Side-chain substitutions in a nanobody against a DUF402 protein

The target is a DUF402 domain-containing protein from Herpetosiphon: MSLAAYPLMAIHGFKWPKRPTAQATGYLLGADRFGHWLGISAGSAWHHSNGQQGIFEQAFVKLIPSHAYWSACFNLSDKLIDVDIVLPNQWNDQLVEEIDLEIDLLKMADGSIEIRDQAEFATVCQRWPMPTSFIEQVHSTTTQIYQQLQAQVEPFKHVGAQHLAQFLQHVAAEK

The starting nanobody, numbered sequentially like the target, is: EVQLVESGGGVVQPGGSLRLSCVASRIDFSKYAMAWYRQTPGNQRDWLATILSDGYTIYADSVKGRFTVSRDNAKNTVYLQMNSLRPEDTALYYCRDLRNGYWGQGTLVTVSS

Computed backbone of the complex, before any changes:
Amino acid sequence: MSLAAYPLMAIHGFKWPKRPTAQATGYLLGADRFGHWLGISAGSAWHHSNGQQGIFEQAFVKLIPSHAYWSACFNLSDKLIDVDIVLPNQWNDQLVEEIDLEIDLLKMADGSIEIRDQAEFATVCQRWPMPTSFIEQVHSTTTQIYQQLQAQVEPFKHVGAQHLAQFLQHVAAEK
Amino acid sequence: EVQLVESGGGVVQPGGSLRLSCVASRIDFSKYAMAWYRQTPGNQRDWLATILSDGYTIYADSVKGRFTVSRDNAKNTVYLQMNSLRPEDTALYYCRDLRNGYWGQGTLVTVSS
């Protein structure tokens, strides 16, 4: 199946409360019981609100669960899985908006799990106060995701890697 | 420092088989995801197969059913068994340590009638 068969989606990133960061484009690959899957091809452009720009060096897929405080990228790199703690994504037919709450969890190629930017989250909460319910949700979601990565629960065990492999076939076909 | 050394390349006829090896030195990659790529002149390296630290394998459609990746952690070695080789499989083959991003030097496979 050609990449041209998939709708394009604009992906607009923000930091809490809604401070613009990066913009990119991906393919809406479809949905399964875990949520919606986007594919971002190698060579796709990204633009940051601070004037920086570049390209993605490698293709990856992004999972956006319904009504969840996380999203995940699946890669063929040292960071096999990158889970961002976010507000539930806002989207329509052509655009998804994601508000990043600073913390990410990484499943590394060596099987180790890292939690990053906890200090940055604390700093952001002091500068831009957020509702106590969001703070509680960040902490509970971080704990839940850590446990799921450690226990190798789907989609983190194999489903994400399967979606990435399928997407890589489309990228290879388009060269 | 870490070194990855591929071997087992050579010249084979279409329909033939080869087994490539990738041996790591100075690391224990039993915990690492490892991948095989190939490259033709003037092109980017194409992903072929990945083997996760738990032994789960993933293949590009172009090689699925013909190629098999495996690992022998006691020997710090990853293998690529290539069967039913075709002329379009002619390439320089690389393994990659996904944890650290290291590449080997490559081993040449030529499939010619």

All structures and effects on binding described here are computational predictions, not measurements.

Round 1 makes the substitution R99Q in CDR3, where Arg99 lies against the target's Ala109 and forms a salt bridge with its Asp110. The variant is a far better predicted binder and becomes the baseline. Gln99 touches target residues Met108, Ala109 and Asp110 and hydrogen bonds to the backbone of the latter two. Nearby, the binder's Ala33 settles against target Ala109, while its Thr50 loosens from target Leu76. A neutral amide that pairs with the main chain seems to suit this loop better than an exposed charge pair.

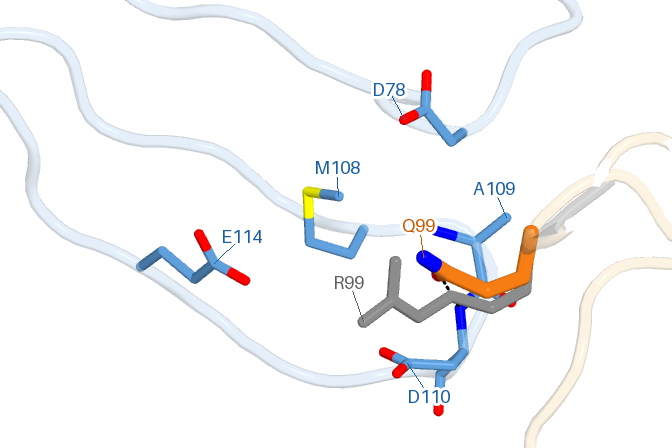
R99Q beside target Met108, Ala109 and Asp110, with the old side chain gray, the new one orange and target residues blue. Only one of the repeated predictions is pictured each time, with dashes for its possible hydrogen bonds; the discussion ignores those that don't recur across predictions.

Round 2 tries A33G/T50R/Y56S. On the target, Leu80 and Ala109 meet the binder's Ala33, Leu76 grazes its Thr50, and His158 and Gln162 support its Tyr56. The result is a far poorer predicted binder, with no reliable placement on the target. Lost packing or crowding by arginine could be responsible, but the effects cannot be separated.

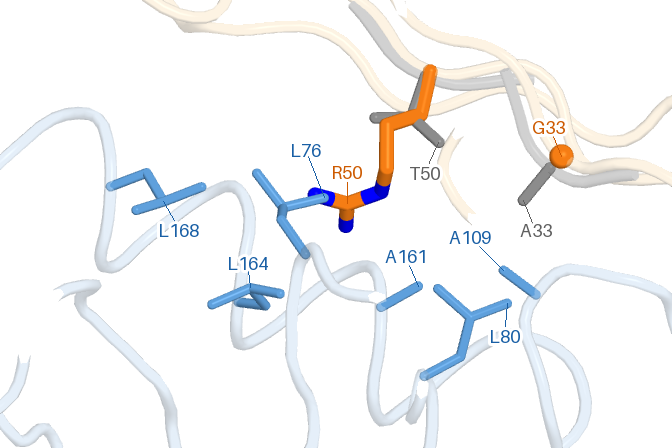
A33G and T50R with target Leu76, Leu80 and Ala109.

Round 3 tests L52F in CDR2, where Leu52 lightly brushes target Leu80, Lys157, His158 and Ala161. This makes a much poorer predicted binder. The bound arrangement is uncertain, but the space beside the target helix may be too tight for a rigid ring.

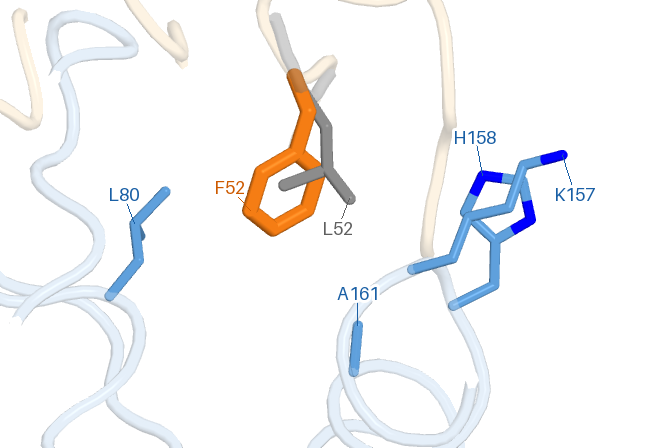
L52F with target Leu80, Lys157, His158 and Ala161.

In round 4, D54N replaces a CDR2 aspartate that hydrogen bonds to target His158. The variant is a far poorer predicted binder and has no dependable modelled complex. Because asparagine is nearly the same size, the histidine probably favors the charged carboxylate as a partner.

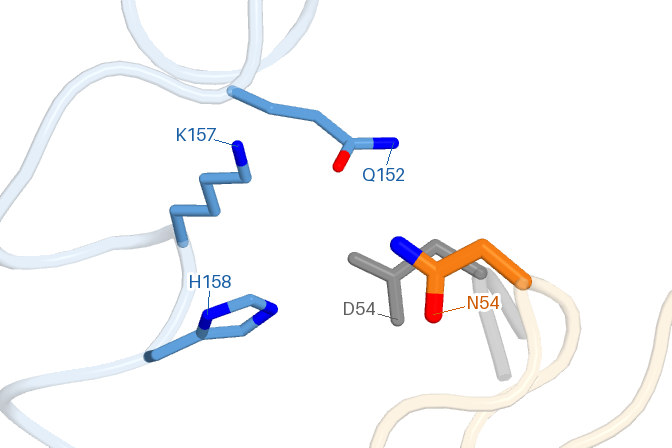
D54N with target Gln152, Lys157 and His158.

Round 5 combines K31R/Y56G/L98H. The binder's Lys31 skims the target loop around Asp110, its Tyr56 rests on target His158 and Gln162, and its Leu98 presses against target Leu76 while sharing a backbone hydrogen bond with target Asp78. The combination is a much poorer predicted binder, and its position is unresolved. Removing the ring and making position 98 polar are both plausible causes.

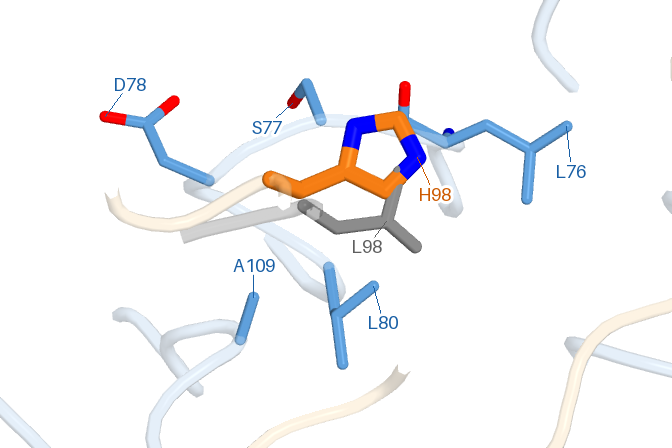
L98H with target Leu76, Asp78 and Leu80.

Round 6 introduces D28I/Y32G/Y56F. In the binder, Asp28 has no consistent partner, Tyr32 leans on target Asp110, and Tyr56 adds a hydrogen bond with target Gln162 to its ring contacts. This is a better predicted binder, so all three substitutions enter the baseline. Phe56 still lies against target His158 and Gln162, suggesting that the ring matters more than the hydroxyl. Ile28 stays off the interface, and Gly32 only grazes it. The binder also gains a salt bridge from Arg96 to target Glu174 and loses one from Asp46 to target Lys175. No single substitution can be credited.

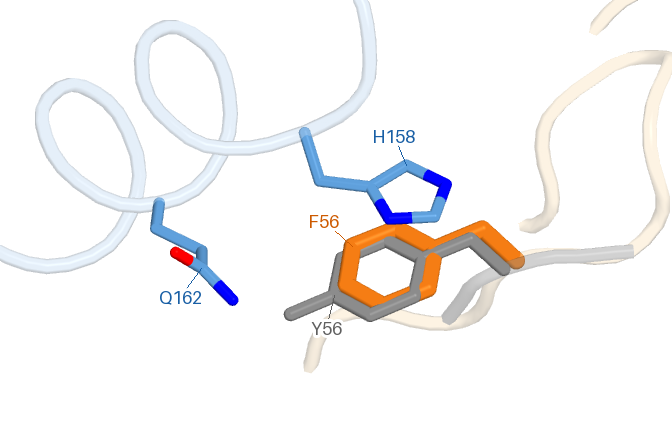
Y56F with target His158 and Gln162.

Round 7 applies G32Y/F56I/R96W. The binder's Gly32 sits near target Asp110, its Phe56 covers target His158 and Gln162, and its Arg96 pairs with target Glu174. A far poorer predicted binder results, without a trustworthy complex. Tryptophan cannot keep the salt bridge and isoleucine lacks a flat face, and either might contribute.

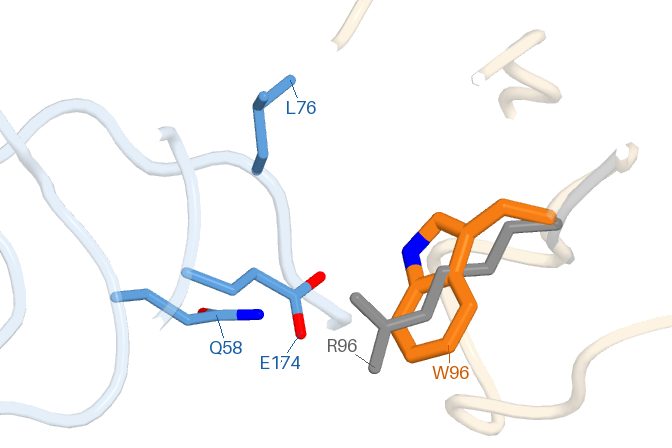
R96W with target Gln58, Leu76 and Glu174.

Round 8, D54H/R96T/L98F, changes the partners of target His158, Glu174 and Leu76, respectively. It too is a far poorer predicted binder. No new contacts can be assigned, though the loss of both charges or the extra bulk at position 98 could account for it.

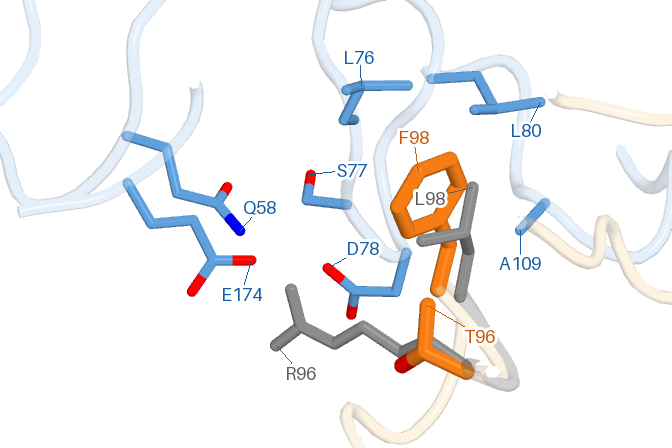
L98F and R96T with target Leu76, Asp78 and Glu174.

Round 9 places S30D in CDR1, where Ser30 makes glancing contact with target Asp110. The variant is a much poorer predicted binder. Its Asp30 finds no lasting partner. Repulsion from target Asp110 is possible, but the small change in contacts does not explain so large an effect.

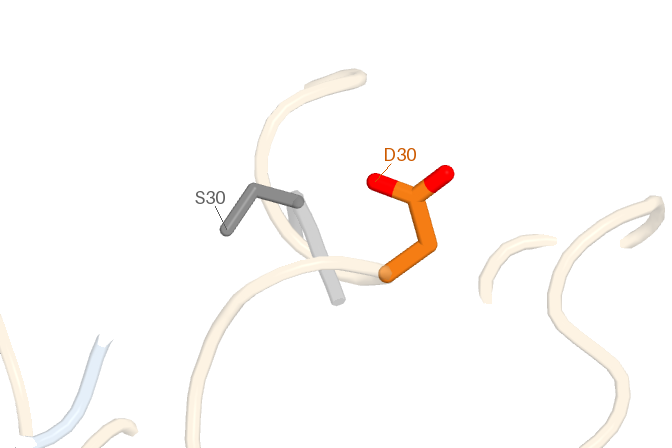
S30D, with no target residue close enough to be drawn.

In round 10, Q99S shortens the side chain that hydrogen bonds to the backbone of target Ala109 and Asp110. The outcome is a far poorer predicted binder. Ser99 keeps only the bond to Asp110, and the binder's Ala33 loses its packing against Ala109. Glutamine's reach appears necessary to engage this target loop fully.

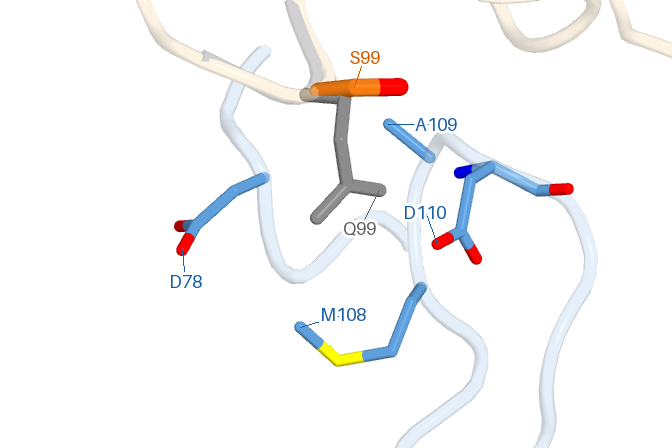
Q99S with target Met108, Ala109 and Asp110.

Round 11 makes R96L alone, at the CDR3 arginine paired with target Glu174. This gives a much poorer predicted binder that cannot be placed reliably. With nothing else changed, the result points to the arginine itself, probably through a salt bridge that a nonpolar side chain cannot replace.

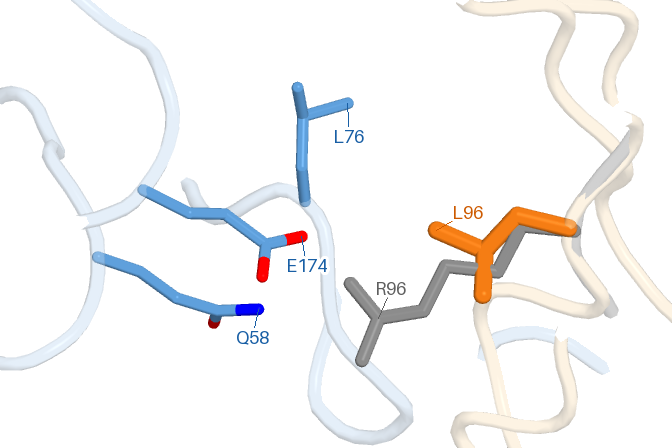
R96L with target Gln58, Leu76 and Glu174.

Round 12 tests F29S in CDR1, where Phe29 has no persistent contact with the target. The variant is a better predicted binder and takes over as the baseline. Ser29 also stays off the target, although the framework's Tyr37 now rests against target Glu174. Direct contacts at position 29 do not explain the gain, which may reflect a change in how CDR1 sits.

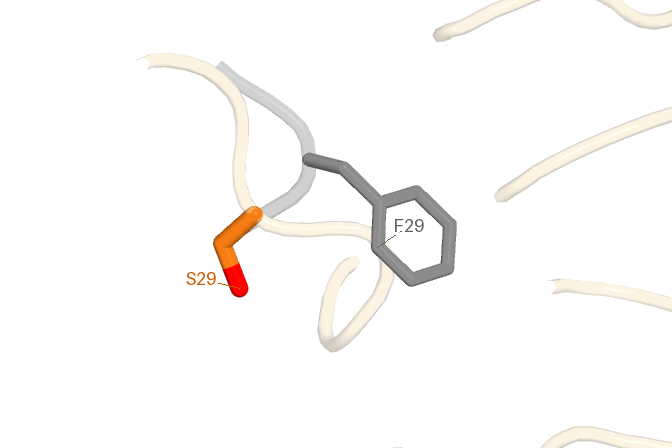
F29S, with no target residue close enough to be drawn.

Round 13 tries F56Y/L98Q/Q99K. The binder's Phe56 meets target His158 and Gln162, its Leu98 meets target Leu76 and Asp78, and its Gln99 holds target Ala109 and Asp110. Together the changes make a far poorer predicted binder with an uncertain orientation. Earlier baselines accommodated Tyr56, so suspicion falls mainly on the CDR3 pair.

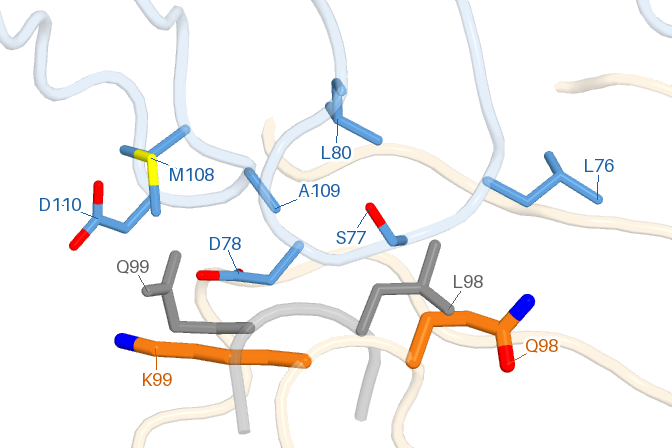
L98Q and Q99K with target Leu76, Asp78, Ala109 and Asp110.

In round 14, L98V alters the leucine that lies against target Leu76 and bonds through its backbone to target Asp78. The valine variant is a far poorer predicted binder. Val98 touches target Leu76, Ser77 and Ala109, but the backbone hydrogen bond is gone. Although the binder's Gln99 gains packing with target Ala109, its Ala33 parts from target Leu80 and its Tyr37 from target Glu174. Valine is shorter and branches next to the main chain, which may shift CDR3, so hydrophobicity alone seems insufficient here.

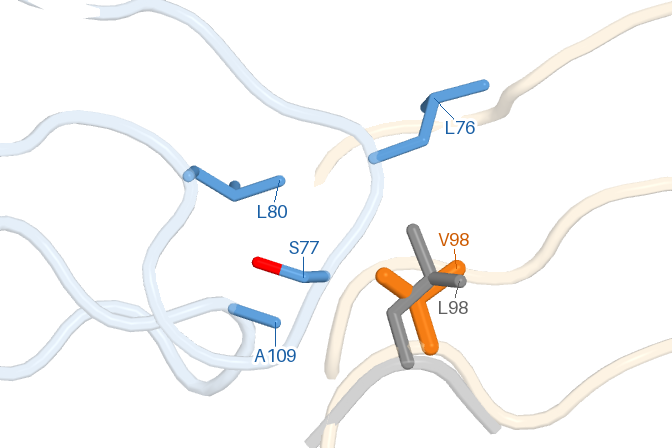
L98V with target Leu76, Ser77, Leu80 and Ala109.

Round 15 brings in D54E/F56Y/Q99M. The binder's Asp54 and Phe56 both contact target His158, while its Gln99 bonds to the target backbone at Ala109 and Asp110. This is a much poorer predicted binder, with no well-defined complex. Methionine cannot supply the amide's hydrogen bonds, and glutamate may overshoot the histidine, though neither effect is isolated.

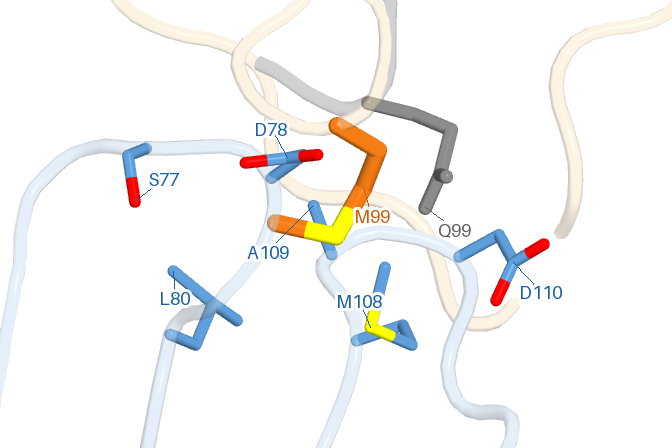
Q99M with target Met108, Ala109 and Asp110.

Round 16 makes A33G/L52S/D54E. The binder's Ala33 fits against target Leu80 and Ala109, its Leu52 brushes target Leu80, Lys157 and Ala161, and its Asp54 bonds to target His158. Again the variant is a far poorer predicted binder whose contacts cannot be trusted. Reduced nonpolar cover around target Leu80, the longer acid, or both may be the cause.

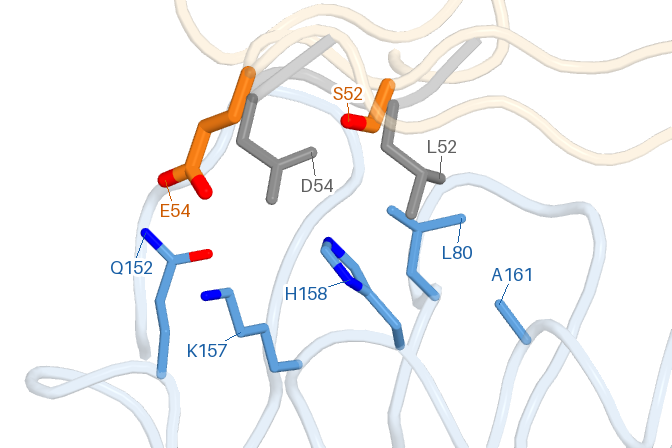
L52S and D54E with target Leu80, Lys157, His158 and Ala161.

Round 17 tests D54P at the same hydrogen bond partner of target His158. Proline yields a far poorer predicted binder with no settled placement. It removes the carboxylate, as asparagine does, and may also distort the CDR2 turn.

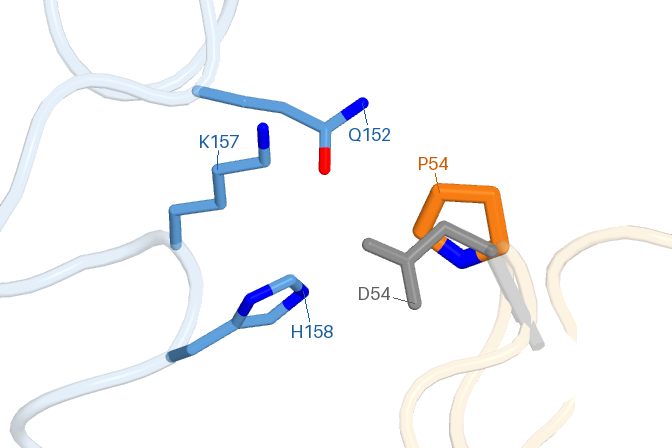
D54P with target Gln152, Lys157 and His158.

The best design is the baseline from round 12, a far better predicted binder than the start, carrying D28I/F29S/Y32G/Y56F/R99Q: EVQLVESGGGVVQPGGSLRLSCVASRIISSKGAMAWYRQTPGNQRDWLATILSDGFTIYADSVKGRFTVSRDNAKNTVYLQMNSLRPEDTALYYCRDLQNGYWGQGTLVTVSS

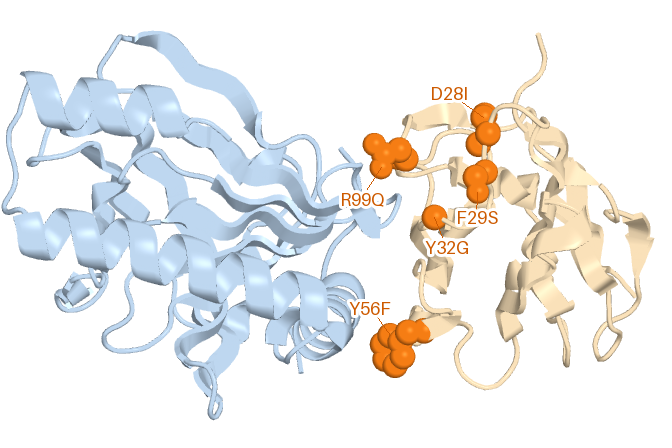
The final complex, with the target pale blue, the binder pale orange and side chains that differ from the start as orange spheres.

Against this target, the predictions favor a binder that hydrogen bonds to exposed loop backbone. Gln99 offers a long, neutral amide to target Ala109 and Asp110, while Ala33 and Leu98 pair their main chains with target Ala109 and Asp78 and fit nonpolar side chains against target Leu80 and Leu76. Along the target helix, they favor a short acid at binder position 54 for His158 and an aromatic ring at 56 for His158 and Gln162. The binder's Trp47 and Ile58, never varied, add hydrophobic contact around target Ala165, and its Arg96 supplies a positive charge to target Glu174, supported by framework Tyr37 and Gln44.

The predictions disfavor shortening Gln99, exchanging Leu98 for valine, removing the charge at 54 or 96, and placing a ring at 52 or an acid at 30. Binder positions 28, 29 and 32, which make little or no contact in the best design, appear to leave more room for change.